The target is a bacterial Panacea domain-containing protein.

Target sequence: MTSIFDVAAYVLDKLGVMTTMKLEKLCYYSQAWSLVWDERRLFPERFEAWANGPVCPDLYHAHKGMFKITRGDIHGDPSNIDEDGTSTIRCPKR

Starting binder: DRLSPASLRILDRLLRAMAESGEYFSDEEVAALFEEKVAYLMEHRGLSRERAERVMLERLVAARRVVAAAFSPEELDALYRRAGRDPAEWRRQ

Every structure and every effect on binding described here is a computed prediction, not a laboratory measurement.

We begin with Ala69→Asp, in a binder loop where the alanine only grazes the target's Tyr28. The substitution is predicted to make the binder bind better. Aspartate makes little more contact, though its neighbour Ala68 now rests against target Phe47, so the benefit may be indirect. This design becomes the reference, the one we build on and compare against.

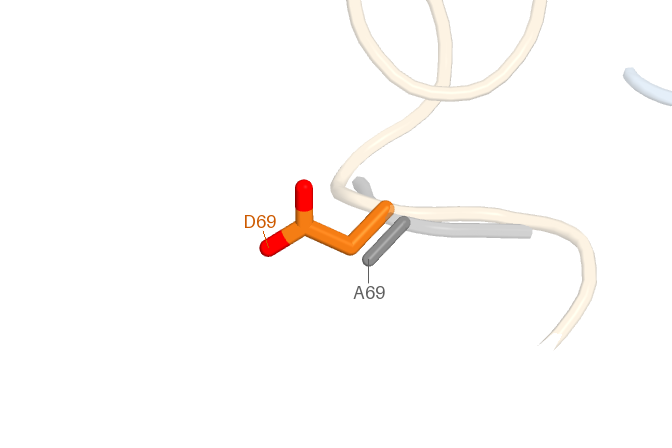
Ala69→Asp, with the old side chain gray and the new one orange; target residues, otherwise blue, are too distant to be drawn. Here and below, any dashes link polar atoms that lie close in one sampled model; the text counts only contacts that most of the models share.

Next is Leu60→Phe in the binder's third helix, where leucine lies against target Val36. This variant is predicted to gain affinity. Phenylalanine keeps that contact and also reaches target Trp33, probably because the larger ring covers more hydrophobic surface. We carry it into the reference.

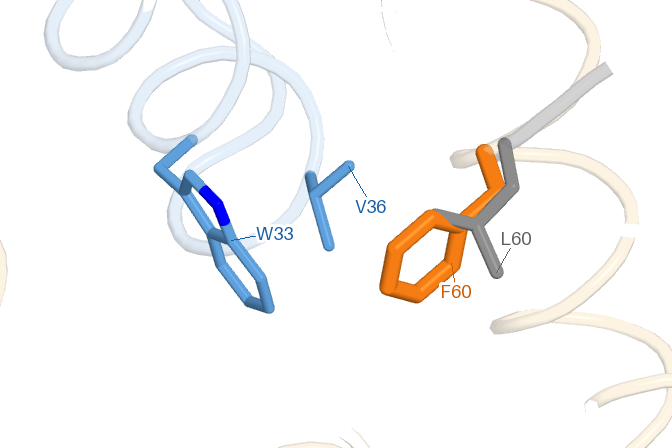
Leu60→Phe beside target Trp33 and Val36.

Leu33→Ile changes a residue in the binder's second helix that touches the target's Trp33 and Trp37. With it, the binder is expected to bind less tightly. Isoleucine touches both tryptophans too, so the contacts don't explain the loss. We keep leucine.

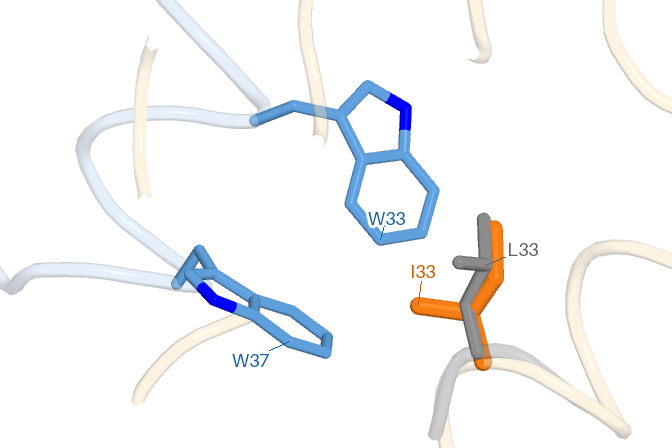
Leu33→Ile beside target Trp33 and Trp37.

Now take Val55→Arg, in the third helix, where valine has no consistent target partner. Taken alone, this variant is predicted to bind about as tightly as the reference. Arginine forms a salt bridge with target Glu39, perhaps adding little because the binder's Arg59 already pairs with that charge. The reference stands.

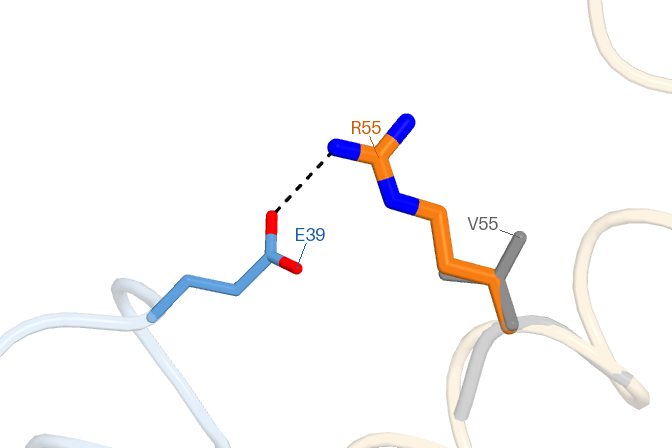
Val55→Arg beside target Glu39.

Arg59→Val replaces that existing partner of Glu39, which also touches target Val36 and hydrogen-bonds to its backbone. The prediction is that this makes the binder bind far worse. No reliable bound arrangement emerges, which suggests that the arginine's polar contacts help anchor the helix. We keep Arg59.

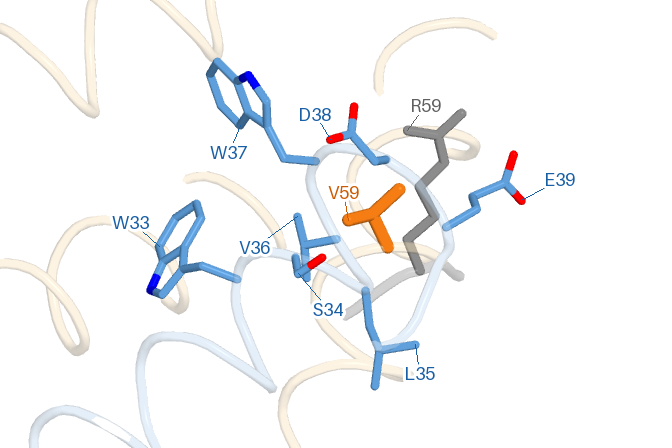
Arg59→Val, overlaid on the reference pose, with target Trp33 through Glu39.

The next design combines Leu33→His, Ala68→Arg and Phe71→Arg. Binder Leu33 sits on the two target tryptophans. In the loop after the third helix, Ala68 contacts target Tyr28 and Phe47, and Phe71 covers target Ala32, Trp33 and Val36. The variant is predicted to lose much of its affinity, and it cannot be placed with confidence. Polar and charged groups probably suit these hydrophobic patches poorly, though we cannot blame any one substitution.

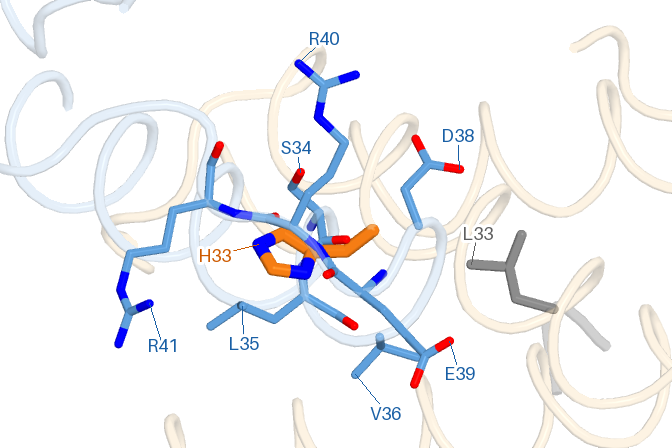
Leu33→His, overlaid on the reference pose, with target residues including Val36, Asp38 and Glu39.

In the first helix, Leu15→Val shortens a binder side chain nestled among the target's Tyr10, Val11, Lys14 and Leu26. The binder is now expected to bind far less tightly. Valine only brushes Val11 and the target's own Leu15, and seems too short to fill the space.

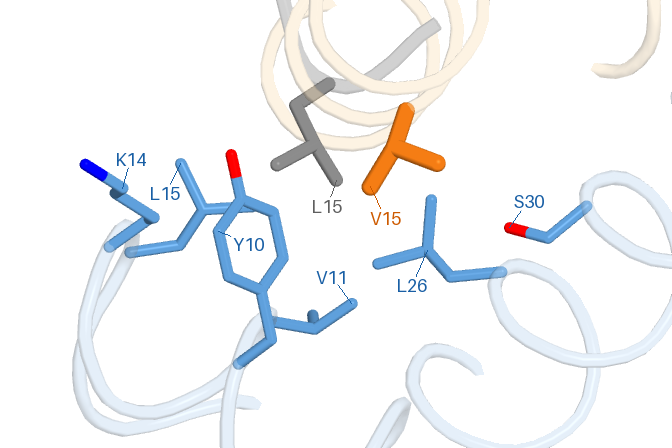
Binder Leu15→Val among target residues including Tyr10, Val11 and Leu26.

Leu15→Phe enlarges that same side chain. It comes with Lys37→Gly, removing a second-helix lysine that lies on target Trp37 and bonds to its backbone, and Phe60→Leu, removing the ring on target Trp33 and Val36. Together, they are predicted to bind less tightly than the reference. Phe15 trades target Lys14 for Ser30, Gly37 hardly reaches Trp37, and Leu60 loses Trp33. Undoing the earlier gain at position 60 may contribute, but the effects are entangled.

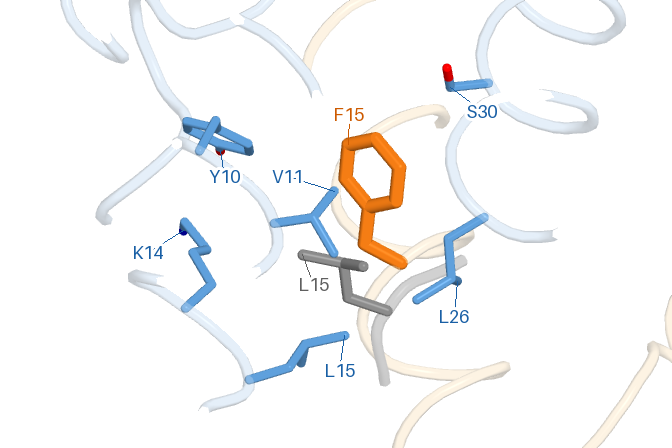
Binder Leu15→Phe among target residues including Tyr10, Leu26 and Ser30.

Ala63→Leu adds bulk where the third helix meets target Leu35. This makes the modelled binding far worse. Leucine reaches target Ala32 and Val36 as well, but the binder's Val67 loses target Gln31 and Ala32. The larger side chain may wedge apart surfaces that need to sit close.

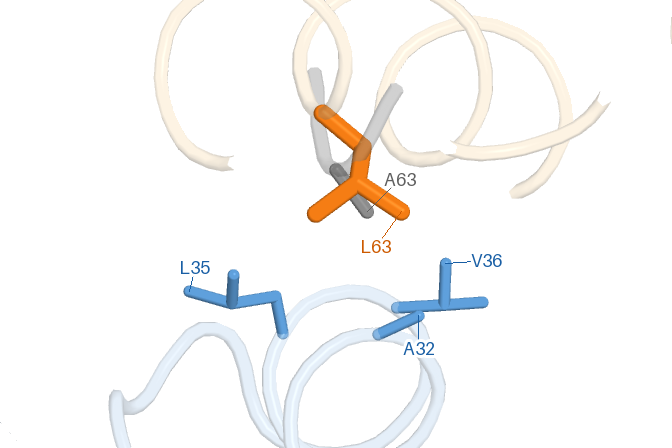
Ala63→Leu beside target Ala32, Leu35 and Val36.

Arg13→Glu reverses a charge in the first helix, where arginine only skims target Trp37. The variant is predicted to lose a great deal of affinity, with no dependable complex. So slight a contact doesn't explain that. The new negative charge might disturb the binder's own fold or repel acidic parts of the target.

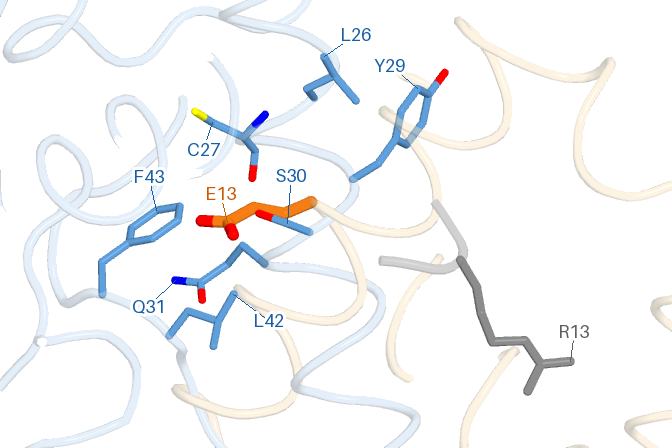
Arg13→Glu, overlaid on the reference pose, with target residues including Tyr29, Ser30 and Leu42.

Now three familiar substitutions arrive together: Leu33→Ile, Val55→Arg and Arg59→Val. In the reference, Leu33 touches the target's tryptophans, Val55 has no steady partner, and Arg59 holds target Val36 and Glu39. With all three, the binder is expected to bind more tightly, although none helped alone.

Arg55 now supplies the salt bridge to Glu39, Val59 lies against Val36 and Glu39, and Ile33 keeps both tryptophans. The binder's Asp1 also gains a salt bridge with target Arg40 and a backbone hydrogen bond with target Arg41. A likely reading is that Arg55 takes over the charge pairing, freeing position 59 to be hydrophobic. All three substitutions enter the reference.

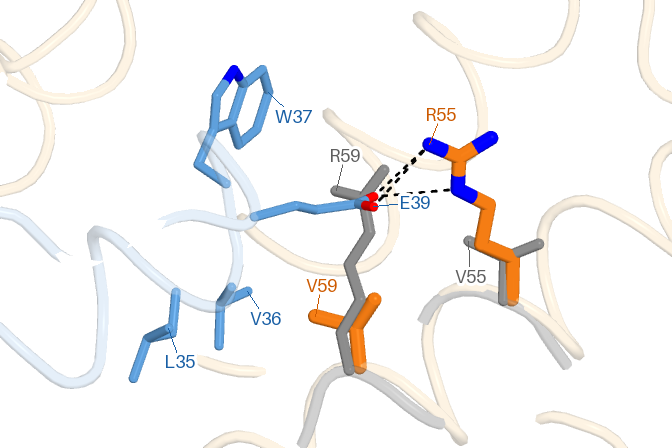
Arg59→Val and Val55→Arg beside target Leu35, Val36, Trp37 and Glu39.

From here we try Ser4→Asp, Lys37→Gly and Arg55→Val. Ser4, in the binder's opening loop, hydrogen-bonds to target Asp38. Lys37 bonds to the target backbone at Val36 and Trp37 and, like Arg55, pairs with Glu39. As a set, these are predicted to bind far less tightly than the reference, and the binder's placement becomes uncertain. Plausibly, aspartate repels Asp38 while Glu39 loses both positive partners.

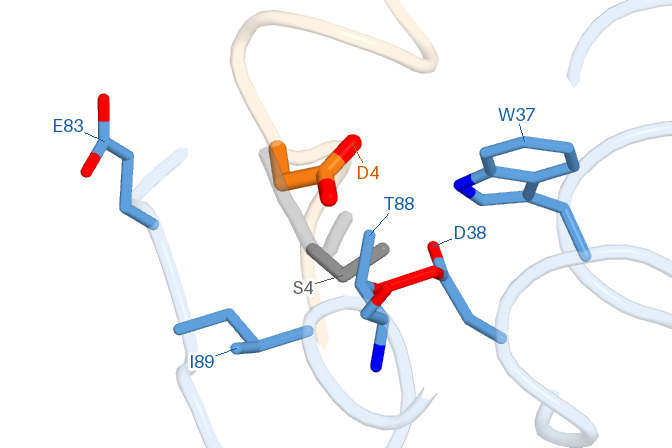
Ser4→Asp with target residues including Trp37, Asp38 and Glu83.

Another design joins Ser7→Tyr, Ile10→Leu and Val59→Arg. In the first helix, Ser7 hydrogen-bonds to target Asp38 and Ile10 touches both target tryptophans, while Val59 rests on target Val36 and Glu39. The combination makes predicted binding worse. Tyr7 exchanges the Asp38 bond for one to the backbone of target Ser30, and presses against target Trp33, Ser34, Trp37 and Leu42. Leu10 keeps the tryptophans, and Arg59 regains its polar contacts. Crowding by tyrosine is one possible cause.

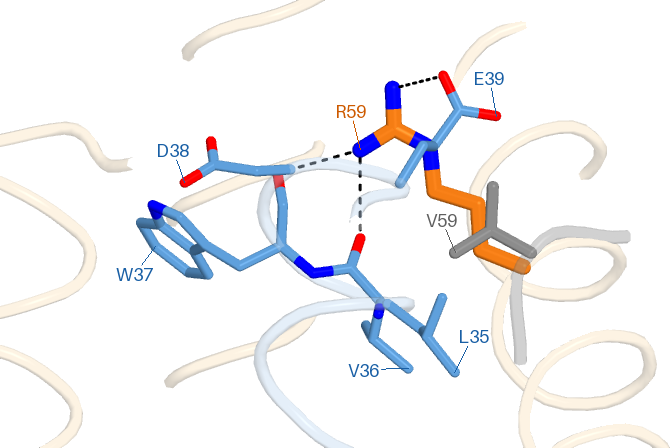
Val59→Arg beside target Leu35 through Glu39.

Arg55→Val by itself removes the third helix's salt bridge to target Glu39. This variant is predicted to lose affinity sharply, leaving no trustworthy pose. That supports the inference that the helix needs an arginine at either 55 or 59.

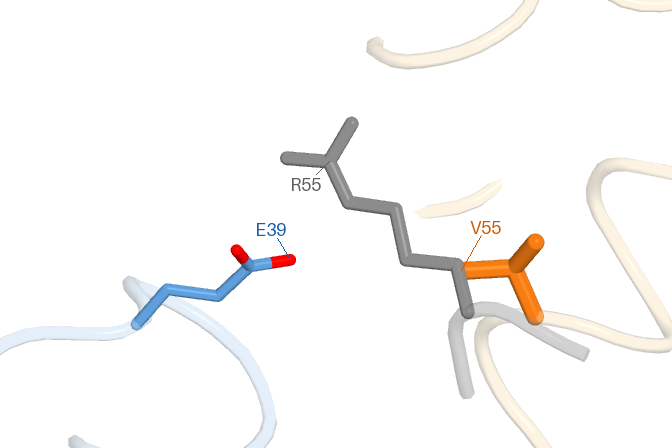
Arg55→Val, overlaid on the reference pose, with target Glu39.

Ser7→Tyr also gets its own test, replacing the small side chain bonded to target Asp38. With it, the binder is expected to bind far less tightly. Tyrosine makes the same contacts as before, and the binder's Asp1 loses backbone hydrogen bonds to target Thr2, Arg41 and Leu42. The ring's extra packing apparently cannot repay the lost bonds. Its earlier companions seem to have softened the damage.

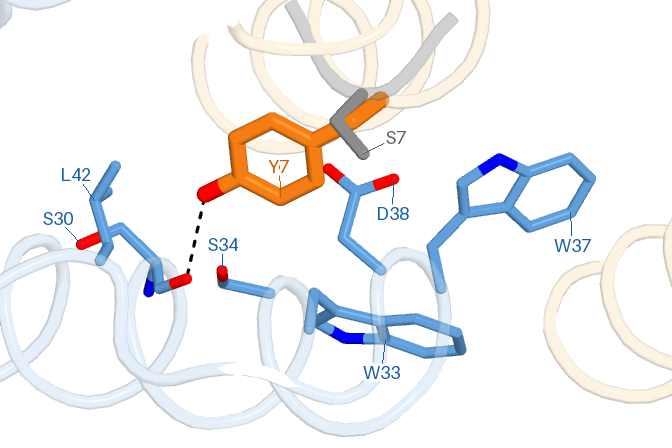
Ser7→Tyr among target residues including Ser30, Trp33 and Asp38.

Leu15→Met puts a flexible chain where the binder's leucine now touches target Tyr10, Val11, Lys14, Leu15 and Leu26. Taken alone, it is predicted to bind less tightly than the reference. Methionine keeps all those partners except Leu26, and binder Asp1 loses its salt bridge. Leucine's branched shape probably fits this hollow better.

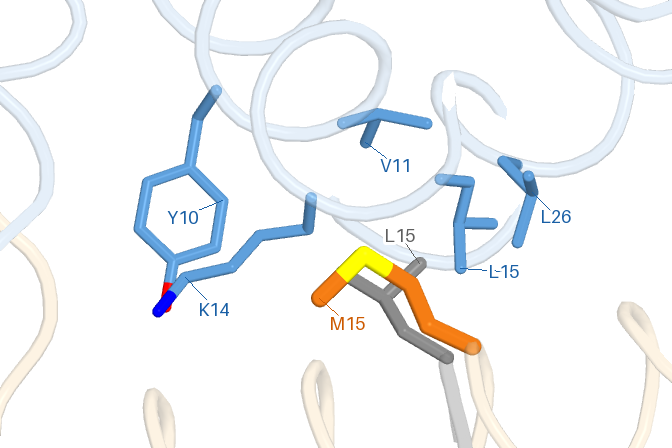
Binder Leu15→Met among target residues including Tyr10, Lys14 and Leu26.

Next come Leu3→His, Leu11→Tyr and Met18→Ile. In the opening loop, Leu3 tucks against target Ser34, Leu42, Ile81 and Asp82. Along the first helix, Leu11 meets target Tyr10, and Met18 meets target Lys22 and Leu26. These substitutions make computed binding far worse, with no convincing placement. Disrupted hydrophobic packing is a reasonable guess, though no single position is isolated.

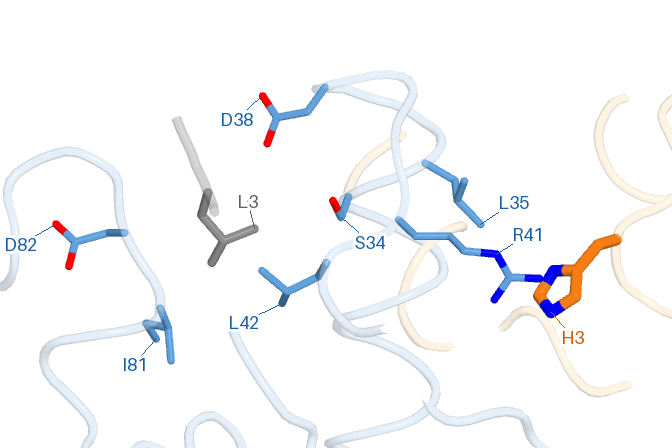
Leu3→His, overlaid on the reference pose, with target residues including Ser34, Leu42 and Ile81.

Lys37→Gly and Arg55→Val, replacing both salt-bridge partners of target Glu39, now appear with Ala70→Gly. That loop alanine touches target Tyr28 and bonds to it through the binder's backbone. The variant is predicted to lose affinity heavily, and its position is unresolved. Losing Arg55 was enough to do that alone, so we learn little about the glycines.

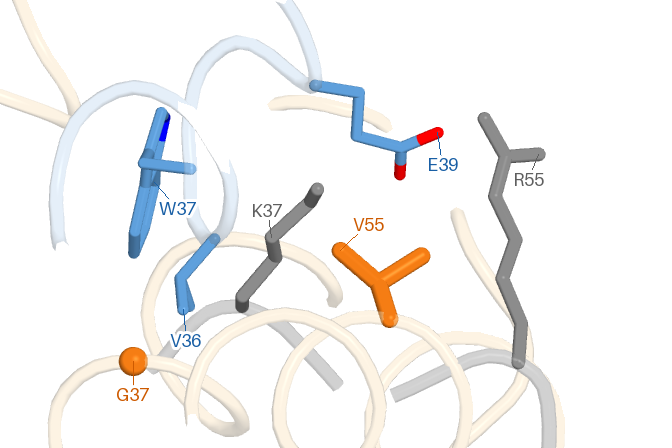
Arg55→Val and Lys37→Gly, overlaid on the reference pose, with target Val36, Trp37 and Glu39.

Ala68→Phe enlarges a loop residue whose backbone hydrogen-bonds to target Tyr28. With it, the binder is expected to bind less tightly. That bond survives and the ring reaches target Glu48, Ala49 and Pro54, but binder Asp69 loses a backbone bond to Tyr28, and binder Leu14 leaves target Tyr29. Accommodating the ring may shift the binder.

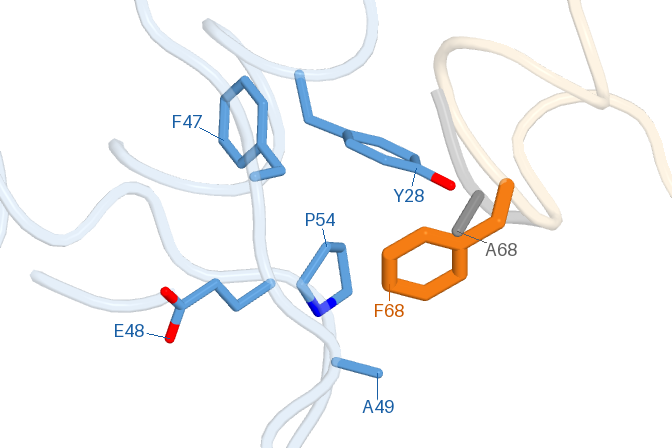
Ala68→Phe beside target Tyr28, Phe47, Glu48, Ala49 and Pro54.

The best design therefore carries Leu33→Ile, Val55→Arg, Arg59→Val, Leu60→Phe and Ala69→Asp. Its complex is modelled with confidence, and it is predicted to bind far better than the starting binder.

Final binder: DRLSPASLRILDRLLRAMAESGEYFSDEEVAAIFEEKVAYLMEHRGLSRERAERRMLEVFVAARRVVADAFSPEELDALYRRAGRDPAEWRRQ

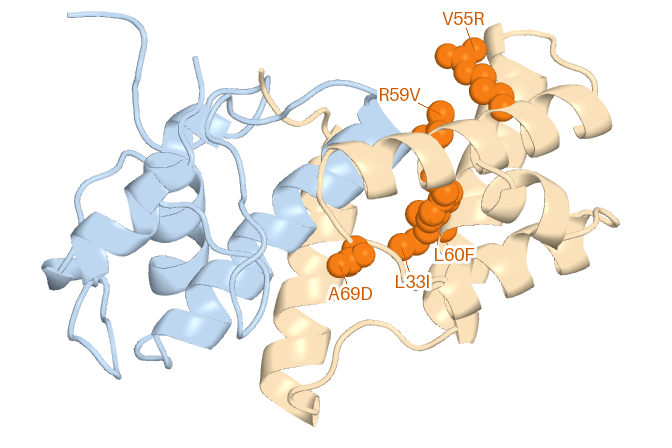
The final complex, with the target pale blue, the binder pale orange and the substituted side chains as orange spheres.

So what does this target want? The predictions favor hydrophobic cover over its Trp33, Val36 and Trp37, supplied by binder positions 10, 33, 60 and 71, with phenylalanine preferred to leucine at 60. They favor an arginine facing target Glu39, from position 55 or 59, and the best arrangement combines Arg55 with Val59 and Ile33. They also favor leucine at binder position 15, a small serine at 7 to bond with target Asp38, and aspartate at 69, in the loop whose backbone holds target Tyr28.

They argue against removing the arginine at 55 or 59 without supplying the other, reversing the charge at 13, or adding bulk at 7, 63 or 68. At those three positions, a larger side chain touches more of the target, yet existing contacts are lost and predicted binding weakens.